# Substitutions in a minibinder against leucyl/phenylalanyl-tRNA--protein transferase

The target is leucyl/phenylalanyl-tRNA--protein transferase from *Gloeothece citriformis*.

Target sequence: MIWDTDSIIQAYAQGYFLMSDEEGTLGWYTSSQRTLIPLDDRFRYPKSLQRVLNQERFTVAINRDFPAVCWGCANRETTWISHELIEIYLQLNQAGWAFSFETWQGNQLAGGILGIAIRGAFIGESMFYNIPDGSKVAMVKLVEHLRARGFVLFDAQLQNPHLARFGSYGISDREYKLLLRKALSSKCHLI

Starting binder: MTHMEQAQRLRRLMDAARTQLEWSAIYEQAMALFHAVTDPDVKEELRQILRRLRPLMGLGNHGSR

Co-folded model of the target and the binder:
């Protein structure tokens, strides 16, 4: 079955998301409790990460190497990204819907966050790092970027113990769809 | 610990867990082990664990759209 870009974005706009199961079978999912990263004053991070940020060891880029971020996310042993899903992300990136928010140390990719941006919503799909703190710095810088661009929703989809340090919280599917509708009325651009 | 013992430990953790966060953590470990092993009996044990975890995590599978 061909997965066309517009149909995928329409499904995401209705609160669905793609996942691969353990066999690599791609499916549409919802969650009864959606995990958000706060974009307001509830966003937080440990003091130890502030020290890392002050060292300025990484530079930030968007879409500098989107395929490398996709493969980095898929090669993590805890990921559920199939090769078919990577091809979809590449198509969404070419169409202007998917983005990688990256940290670099010169020419070395330190970490990245893969997501889909629709109006005022950023839907985080996955993240990975090659260098310690690469993805954590990427997260803080991404939130700063989203706030500066007027985004209102940072959806992390599923609960993750690593997201709690940033003040992640759950909301019902009903509450999520209300926030999503508001986000989709916003005129935001990630770039 | 053998791969089957690791899988059976994950099943016990799943049965004892009470929060979405706990189930999500077990899901990640089960996915990682599934991709690391080749033994079909271990894969089947993990498959059963993963199928039980998805609804506990609140995931609803809607198939192809």
């Amino acid at each position: 079955m061909i997965w066309d870009t517009d149909s995928i974005i329409q499904a995401y706009a209705q609160g669905y998301f793609l996942m691969s199961d353990e066999e690599g079978t791609l499916g549409w999912y919802t969650s009864s409790q959606r995990t958000l990263i706060p974009l307001d004053d509830r966003f937080r991070y440990p003091k130890s990460l502030q020290r890392v940020l002050n060292q300025e060891r990484f530079t930030v880029a968007i879409n500098r190497d989107f395929p490398a971020v996709c493969w980095g996310c898929a090669n993590r042993e805890t990921t559920w990204i199939s090769h078919e899903l990577i091809e979809i992300y590449l198509q969404l990136n070419q169409a202007g819907w998917a983005f990688s928010f990256e940290t670099w140390q010169g020419n070395q990719l330190a970490g990245g966050i893969l997501g889909i941006a629709i109006r005022g919503a950023f839907i985080g799909e996955s993240m990975f790092y090659n260098i310690p703190d690469g993805s954590k710095v990427a997260m803080v810088k991404l939130v700063e970027h989203l706030r500066a661009r007027g985004f209102v929703l940072f959806d992390a989809q599923l609960q993750n113990p690593h997201l709690a340090r940033f003040g992640s919280y759950g909301i019902s599917d009903r509450e999520y769809k209300l926030l999503l509708r508001k986000a989709l009325s916003s005129k935001c651009h990630l770039i | 610990m053998t791969h089957m013992e690791q899988a059976q430990r994950l099943r016990r953790l799943m049965d004892a867990a009470r929060t979405q966060l706990e189930w999500s953590a077990i899901y990640e470990q089960a996915m990682a082990l599934f991709h690391a092993v080749t033994d079909p009996d271990v894969k089947e044990e993990l498959r059963q664990i993963l199928r039980r975890l998805r609804p506990l995590m609140g995931l609803g599978n809607h198939g192809s759209r």

Every structure and binding effect described here is computed by a model rather than measured.

## Step 1: Q20H/A32H

For Q20H/A32H, the prediction is sharply reduced binding. In the binder's second helix, Q20 grazes target S31, Q33 and Q159, while A32 rests against target E77. The variant cannot be placed reliably on the target. Histidine may fit poorly at either site, but the two effects cannot be separated.

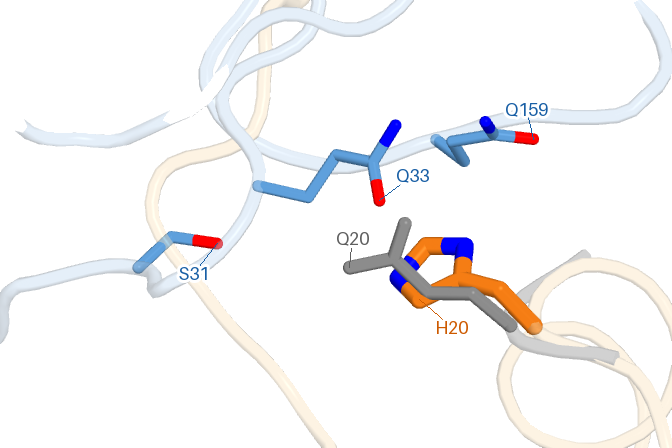
Q20H laid onto the earlier pose near target S31, Q33 and Q159, with the old side chain gray, the new one orange and target residues blue. Dashes in these pictures mark polar contacts in a single prediction; the text counts only contacts that most of the models share.

## Step 2: F34Y/R65E

Given F34Y/R65E, the model expects diminished binding. Binder F34, in the second helix, lies against target E22; tyrosine keeps that contact and adds a hydrogen bond to target E23. The binder's terminal R65 has no steady partner, whereas glutamate hydrogen-bonds to the target backbone from D133 to K136. However, the binder adopts a different pose, so these bonds are not simple additions to the old interface.

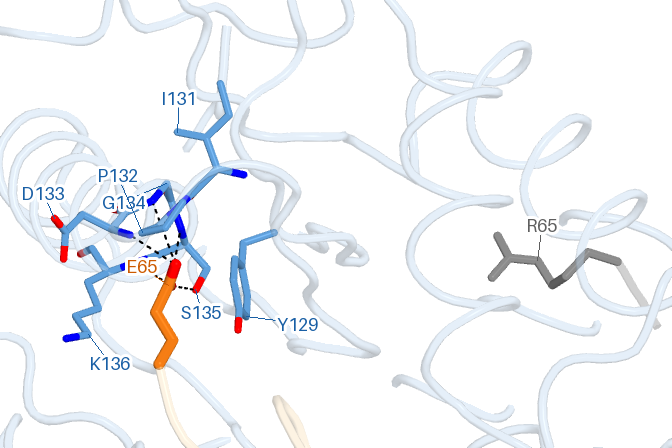
R65E near target Y129 and P132 to K136, with the old binder laid onto the new pose.

## Step 3: G58L/R65N

G58L/R65N is predicted to make the binder far less potent at binding the target. Binder G58 links the third helix to a short strand and forms a backbone hydrogen bond with target S32. Leucine may not tolerate a bend that glycine allows, but no trustworthy pose emerges, and the terminal asparagine could also be responsible.

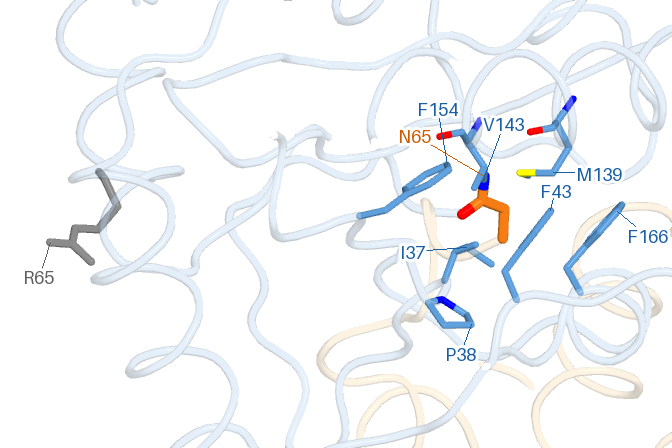
R65N laid onto the earlier pose near target I37, F43, F154 and F166.

## Step 4: R65L

R65L alone brings a steep drop in predicted binding, and the model finds no dependable placement. The arginine has no steady target contact to lose, so the contacts do not explain this result.

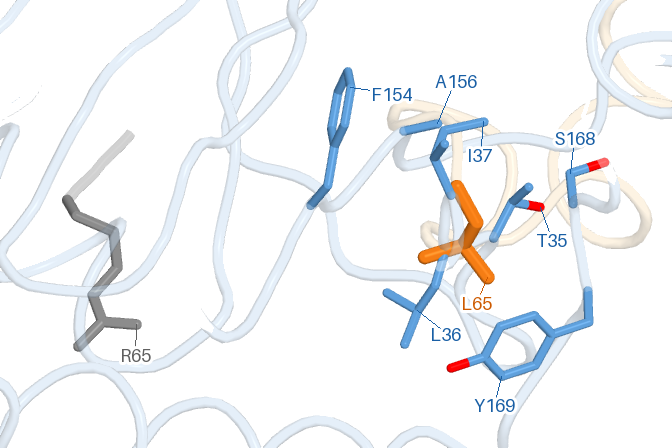
R65L laid onto the earlier pose near target L36, I37, F154 and Y169.

## Step 5: R54Y

With R54Y, expected binding is greatly diminished. R54, in the binder's third helix, forms a salt bridge with target E22. Tyrosine cannot supply the positive charge, which plausibly explains why the complex becomes uncertain. The starting binder remains the working design.

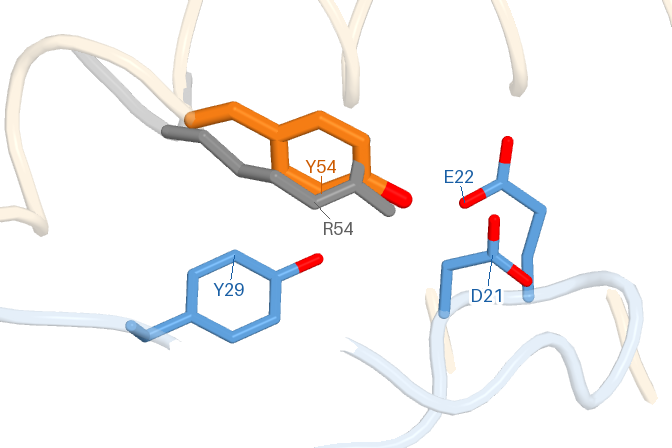
R54Y laid onto the earlier pose near target D21, E22 and Y29.

## Step 6: L50N/R65L

L50N/R65L may render the binder more potent, according to the model. In the third helix, N50 keeps the leucine's contact with target E22 and adds a hydrogen bond to it. Binder L65 settles against target W28, a suitable aromatic partner for a nonpolar side chain. Since R65L alone fares badly, its effect evidently depends on the rest of the sequence. The pair enters the working design.

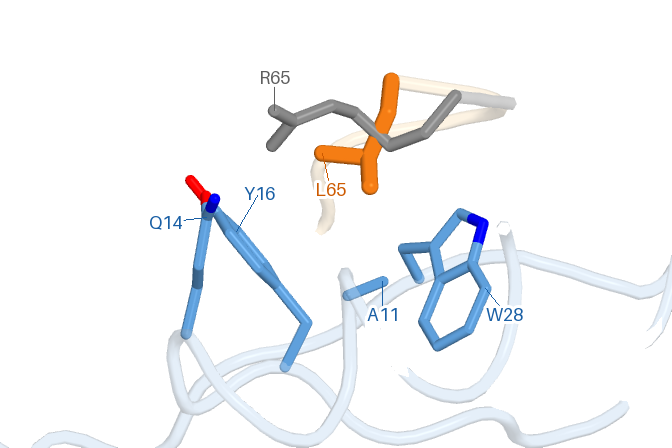
R65L near target A11, Q14, Y16 and W28.

## Step 7: E28T

The prediction for E28T is enhanced binding. Both side chains at this second-helix position touch target T78, and binder Q20 now also leans on target Q33. Removing a negative charge near target E77 may ease repulsion, although the contacts do not establish this. T28 is carried forward.

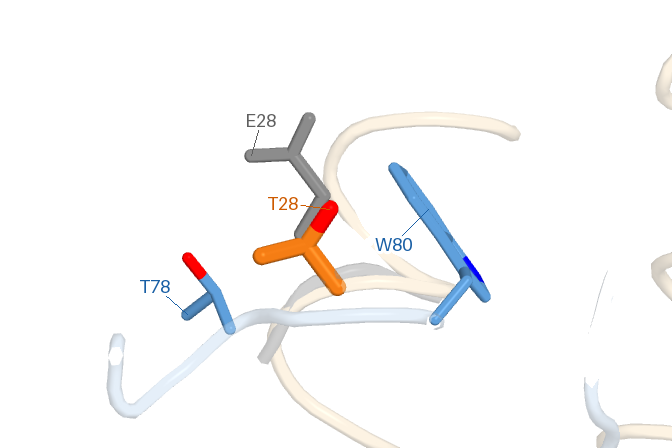
E28T near target T78 and W80.

## Step 8: L21A

Given L21A, the model expects weaker binding. L21 reaches from the binder's second helix across target Q159, N160 and P161, whereas alanine only brushes Q159. The lost coverage probably outweighs the hydrogen bonds gained from binder Q20 to target S32 and from binder N61 to target Y29. L21 stays.

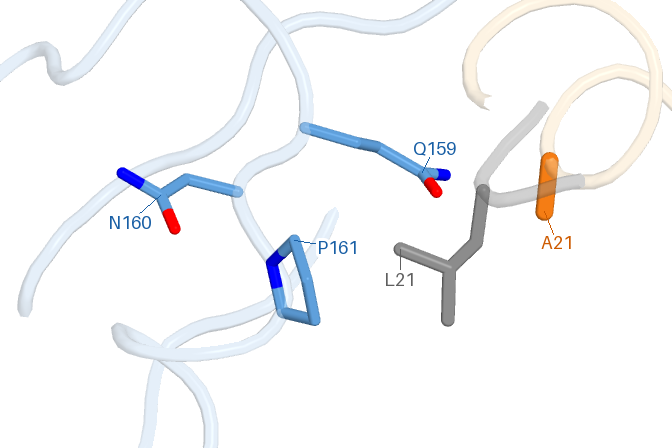
L21A near target Q159, N160 and P161.

## Step 9: Q20N

Q20N is predicted to make the binder more potent than the working design. Binder Q20 by now both touches target Q33 and hydrogen-bonds to its backbone. The shorter asparagine keeps the touch but drops the bond, so the contacts leave the gain unexplained. N20 joins the working design.

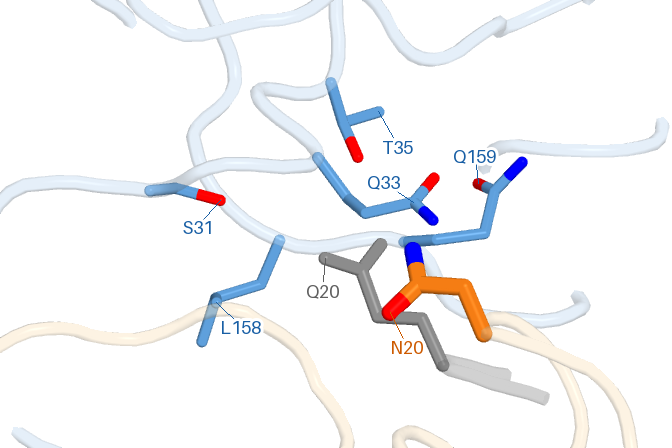
Q20N near target S31, Q33 and Q159.

## Step 10: F34M

For F34M, the forecast is reduced binding. Binder F34 lies against target E22 and E23, while flexible methionine finds no steady partner. Nearby contacts rearrange: binder R51 replaces R47 in the salt bridge to target E23, and binder M31 loses target E22. The rigid ring may help organize this patch, and it is retained.

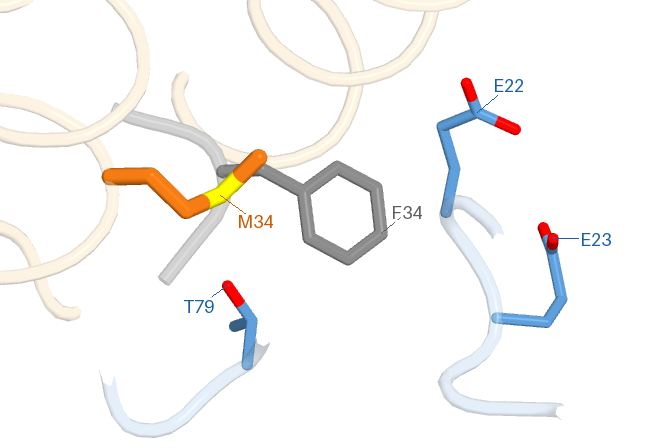
F34M near target E22, E23 and T79.

## Step 11: N50L/G60E

With N50L/G60E, the model anticipates improved binding. Restoring binder L50 gives up a hydrogen bond to target E22 but preserves the packing. In the binder's strand, E60 keeps the glycine's backbone pairing with target T30. New hydrogen bonds link binder H35, L56 and N61 to target E22, Q33 and Y29, respectively, while binder G58 loses its bond to target S32.

Glutamate is less flexible in the backbone than glycine and may steady the strand, though neither substitution is tested alone. Both are carried forward.

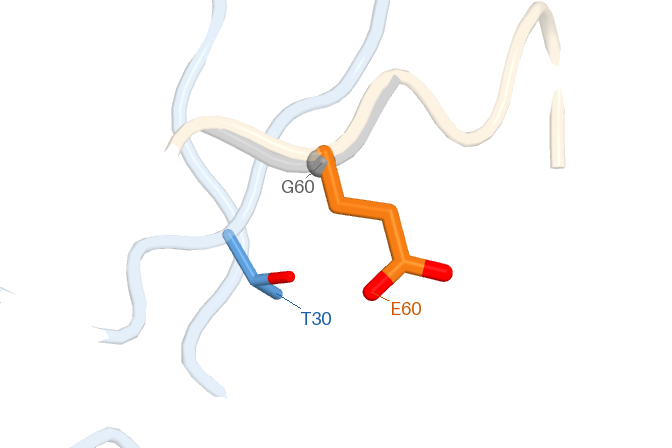
G60E beside target T30.

## Step 12: N61Y

N61Y should leave the binder about equally potent, by the model's estimate. N61, in the binder's strand, hydrogen-bonds to target Y29 and lies against it. Tyrosine keeps only the packing, while binder G58 regains its bond to target S32. The side-chain bond therefore seems dispensable, but the working design keeps N61.

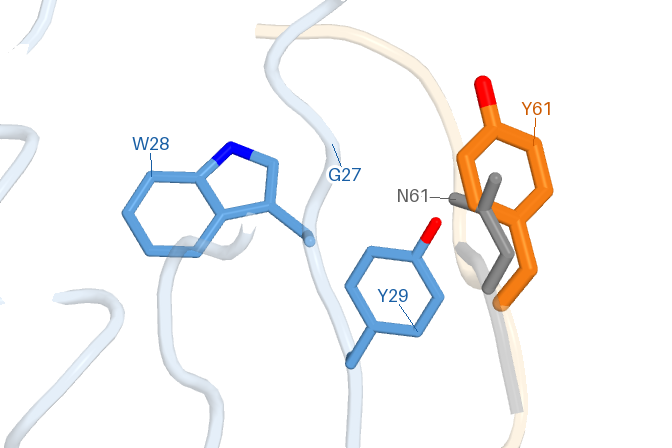
N61Y near target G27, W28 and Y29.

## Step 13: L59Y

The predicted effect of L59Y is reduced binding. From the binder's strand, L59 nestles among target F17, M19, Y29 and L158. Tyrosine keeps F17 and M19 but trades the other two for S31, and binder L21 and S24 lose their contacts with target Q159. The larger, more polar ring probably fits this hydrophobic pocket poorly and shifts the second helix. L59 stays.

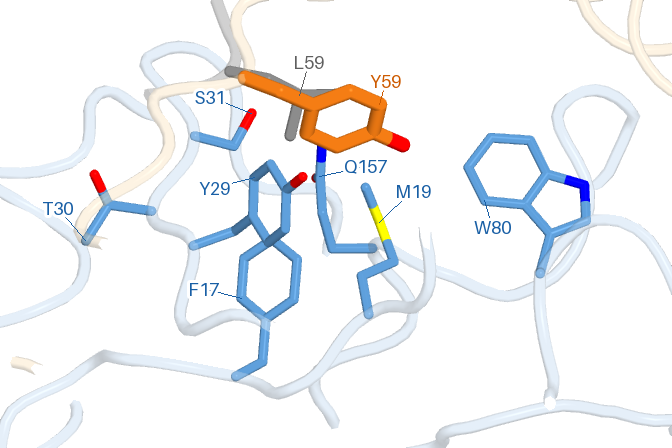
L59Y near target F17, M19, Y29 and S31.

## Step 14: E60G/L65R

Given E60G/L65R, which restores two starting residues, expected binding is greatly diminished. Binder G60 still pairs with target T30, but R65 abandons the leucine's partners, target Y16 and W28, for target I2, W3 and L26. Binder L56 also loses its backbone bond to target Q33. A looser strand, lost nonpolar packing or both could be responsible. E60 and L65 remain.

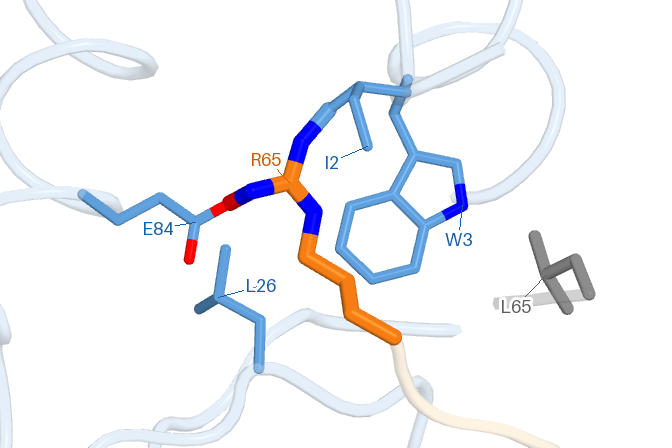
L65R near target I2, W3 and L26, with the old binder laid onto the new pose.

## Step 15: L21T/Y27Q

L21T/Y27Q is predicted to make the binder less potent. Binder T21 only skims target Q159 and P161, echoing the alanine in step 8. Further along the helix, Q27 still touches target W80 and adds a hydrogen bond, but gives up the aromatic ring. The shorter residue at 21 could account for the decline, leaving the effect of Y27Q unresolved. Neither is kept.

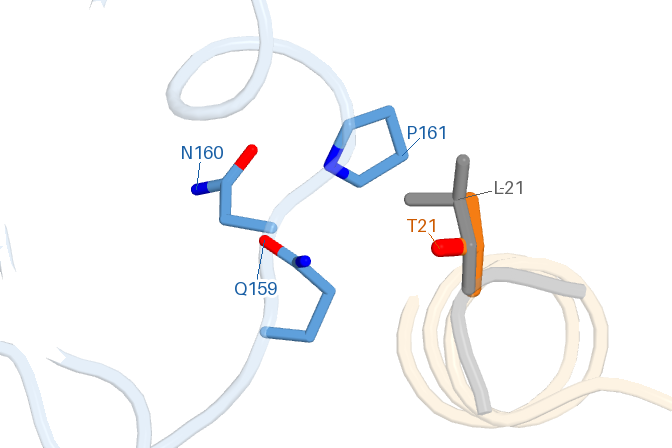
L21T near target Q159, N160 and P161.

## Step 16: D15E/N61F

For D15E/N61F, the model calls binding essentially unchanged. Position 15, in the binder's first helix, has no steady target contact with either acid. Binder F61 rests on target Y29 without the hydrogen bond, much as tyrosine does in step 12. The working design stays as it is.

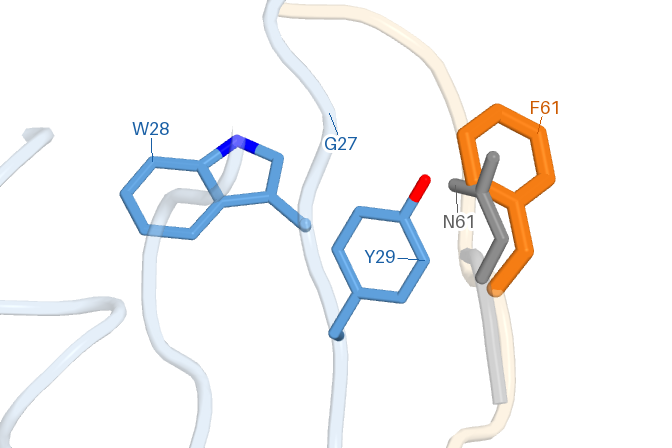
N61F near target G27, W28 and Y29.

## The resulting design

The best design comes from step 11 and differs from the start by Q20N/E28T/G60E/R65L. Its modelled interface is confident, and its predicted binding is far better than the starting binder's.

Final binder: MTHMEQAQRLRRLMDAARTNLEWSAIYTQAMALFHAVTDPDVKEELRQILRRLRPLMGLENHGSL

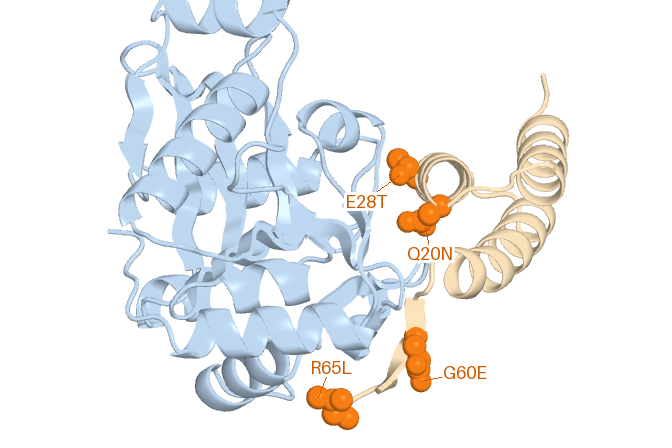
The whole final complex, with the target pale blue, the binder pale orange and side chains that differ from the start shown as orange spheres.

## What this target wants from a binder

The predictions favor a binder strand that pairs with target W28 and T30, anchored by leucine at binder position 59 in the hydrophobic pocket. They favor glutamate at 60 together with leucine at 65, which covers target Y16 and W28, although leucine there does not help by itself. Position 61 accepts asparagine or an aromatic ring.

On the binder's helices, they favor leucine at 21 across target Q159 to P161, asparagine at 20 beside target Q33, and threonine at 28 against target T78 and W80. Binder Y27 and M31 also cover that tryptophan. The acidic target pair E22 and E23 is served by binder arginines at 54 and 47 and by phenylalanine at 34.

The predictions argue against shrinking binder position 21, placing tyrosine at 54 or 59, or putting methionine at 34. G58 and A32 are prudent to keep, though each is changed only as part of a pair. An extra hydrogen bond alone is no assurance of better predicted binding.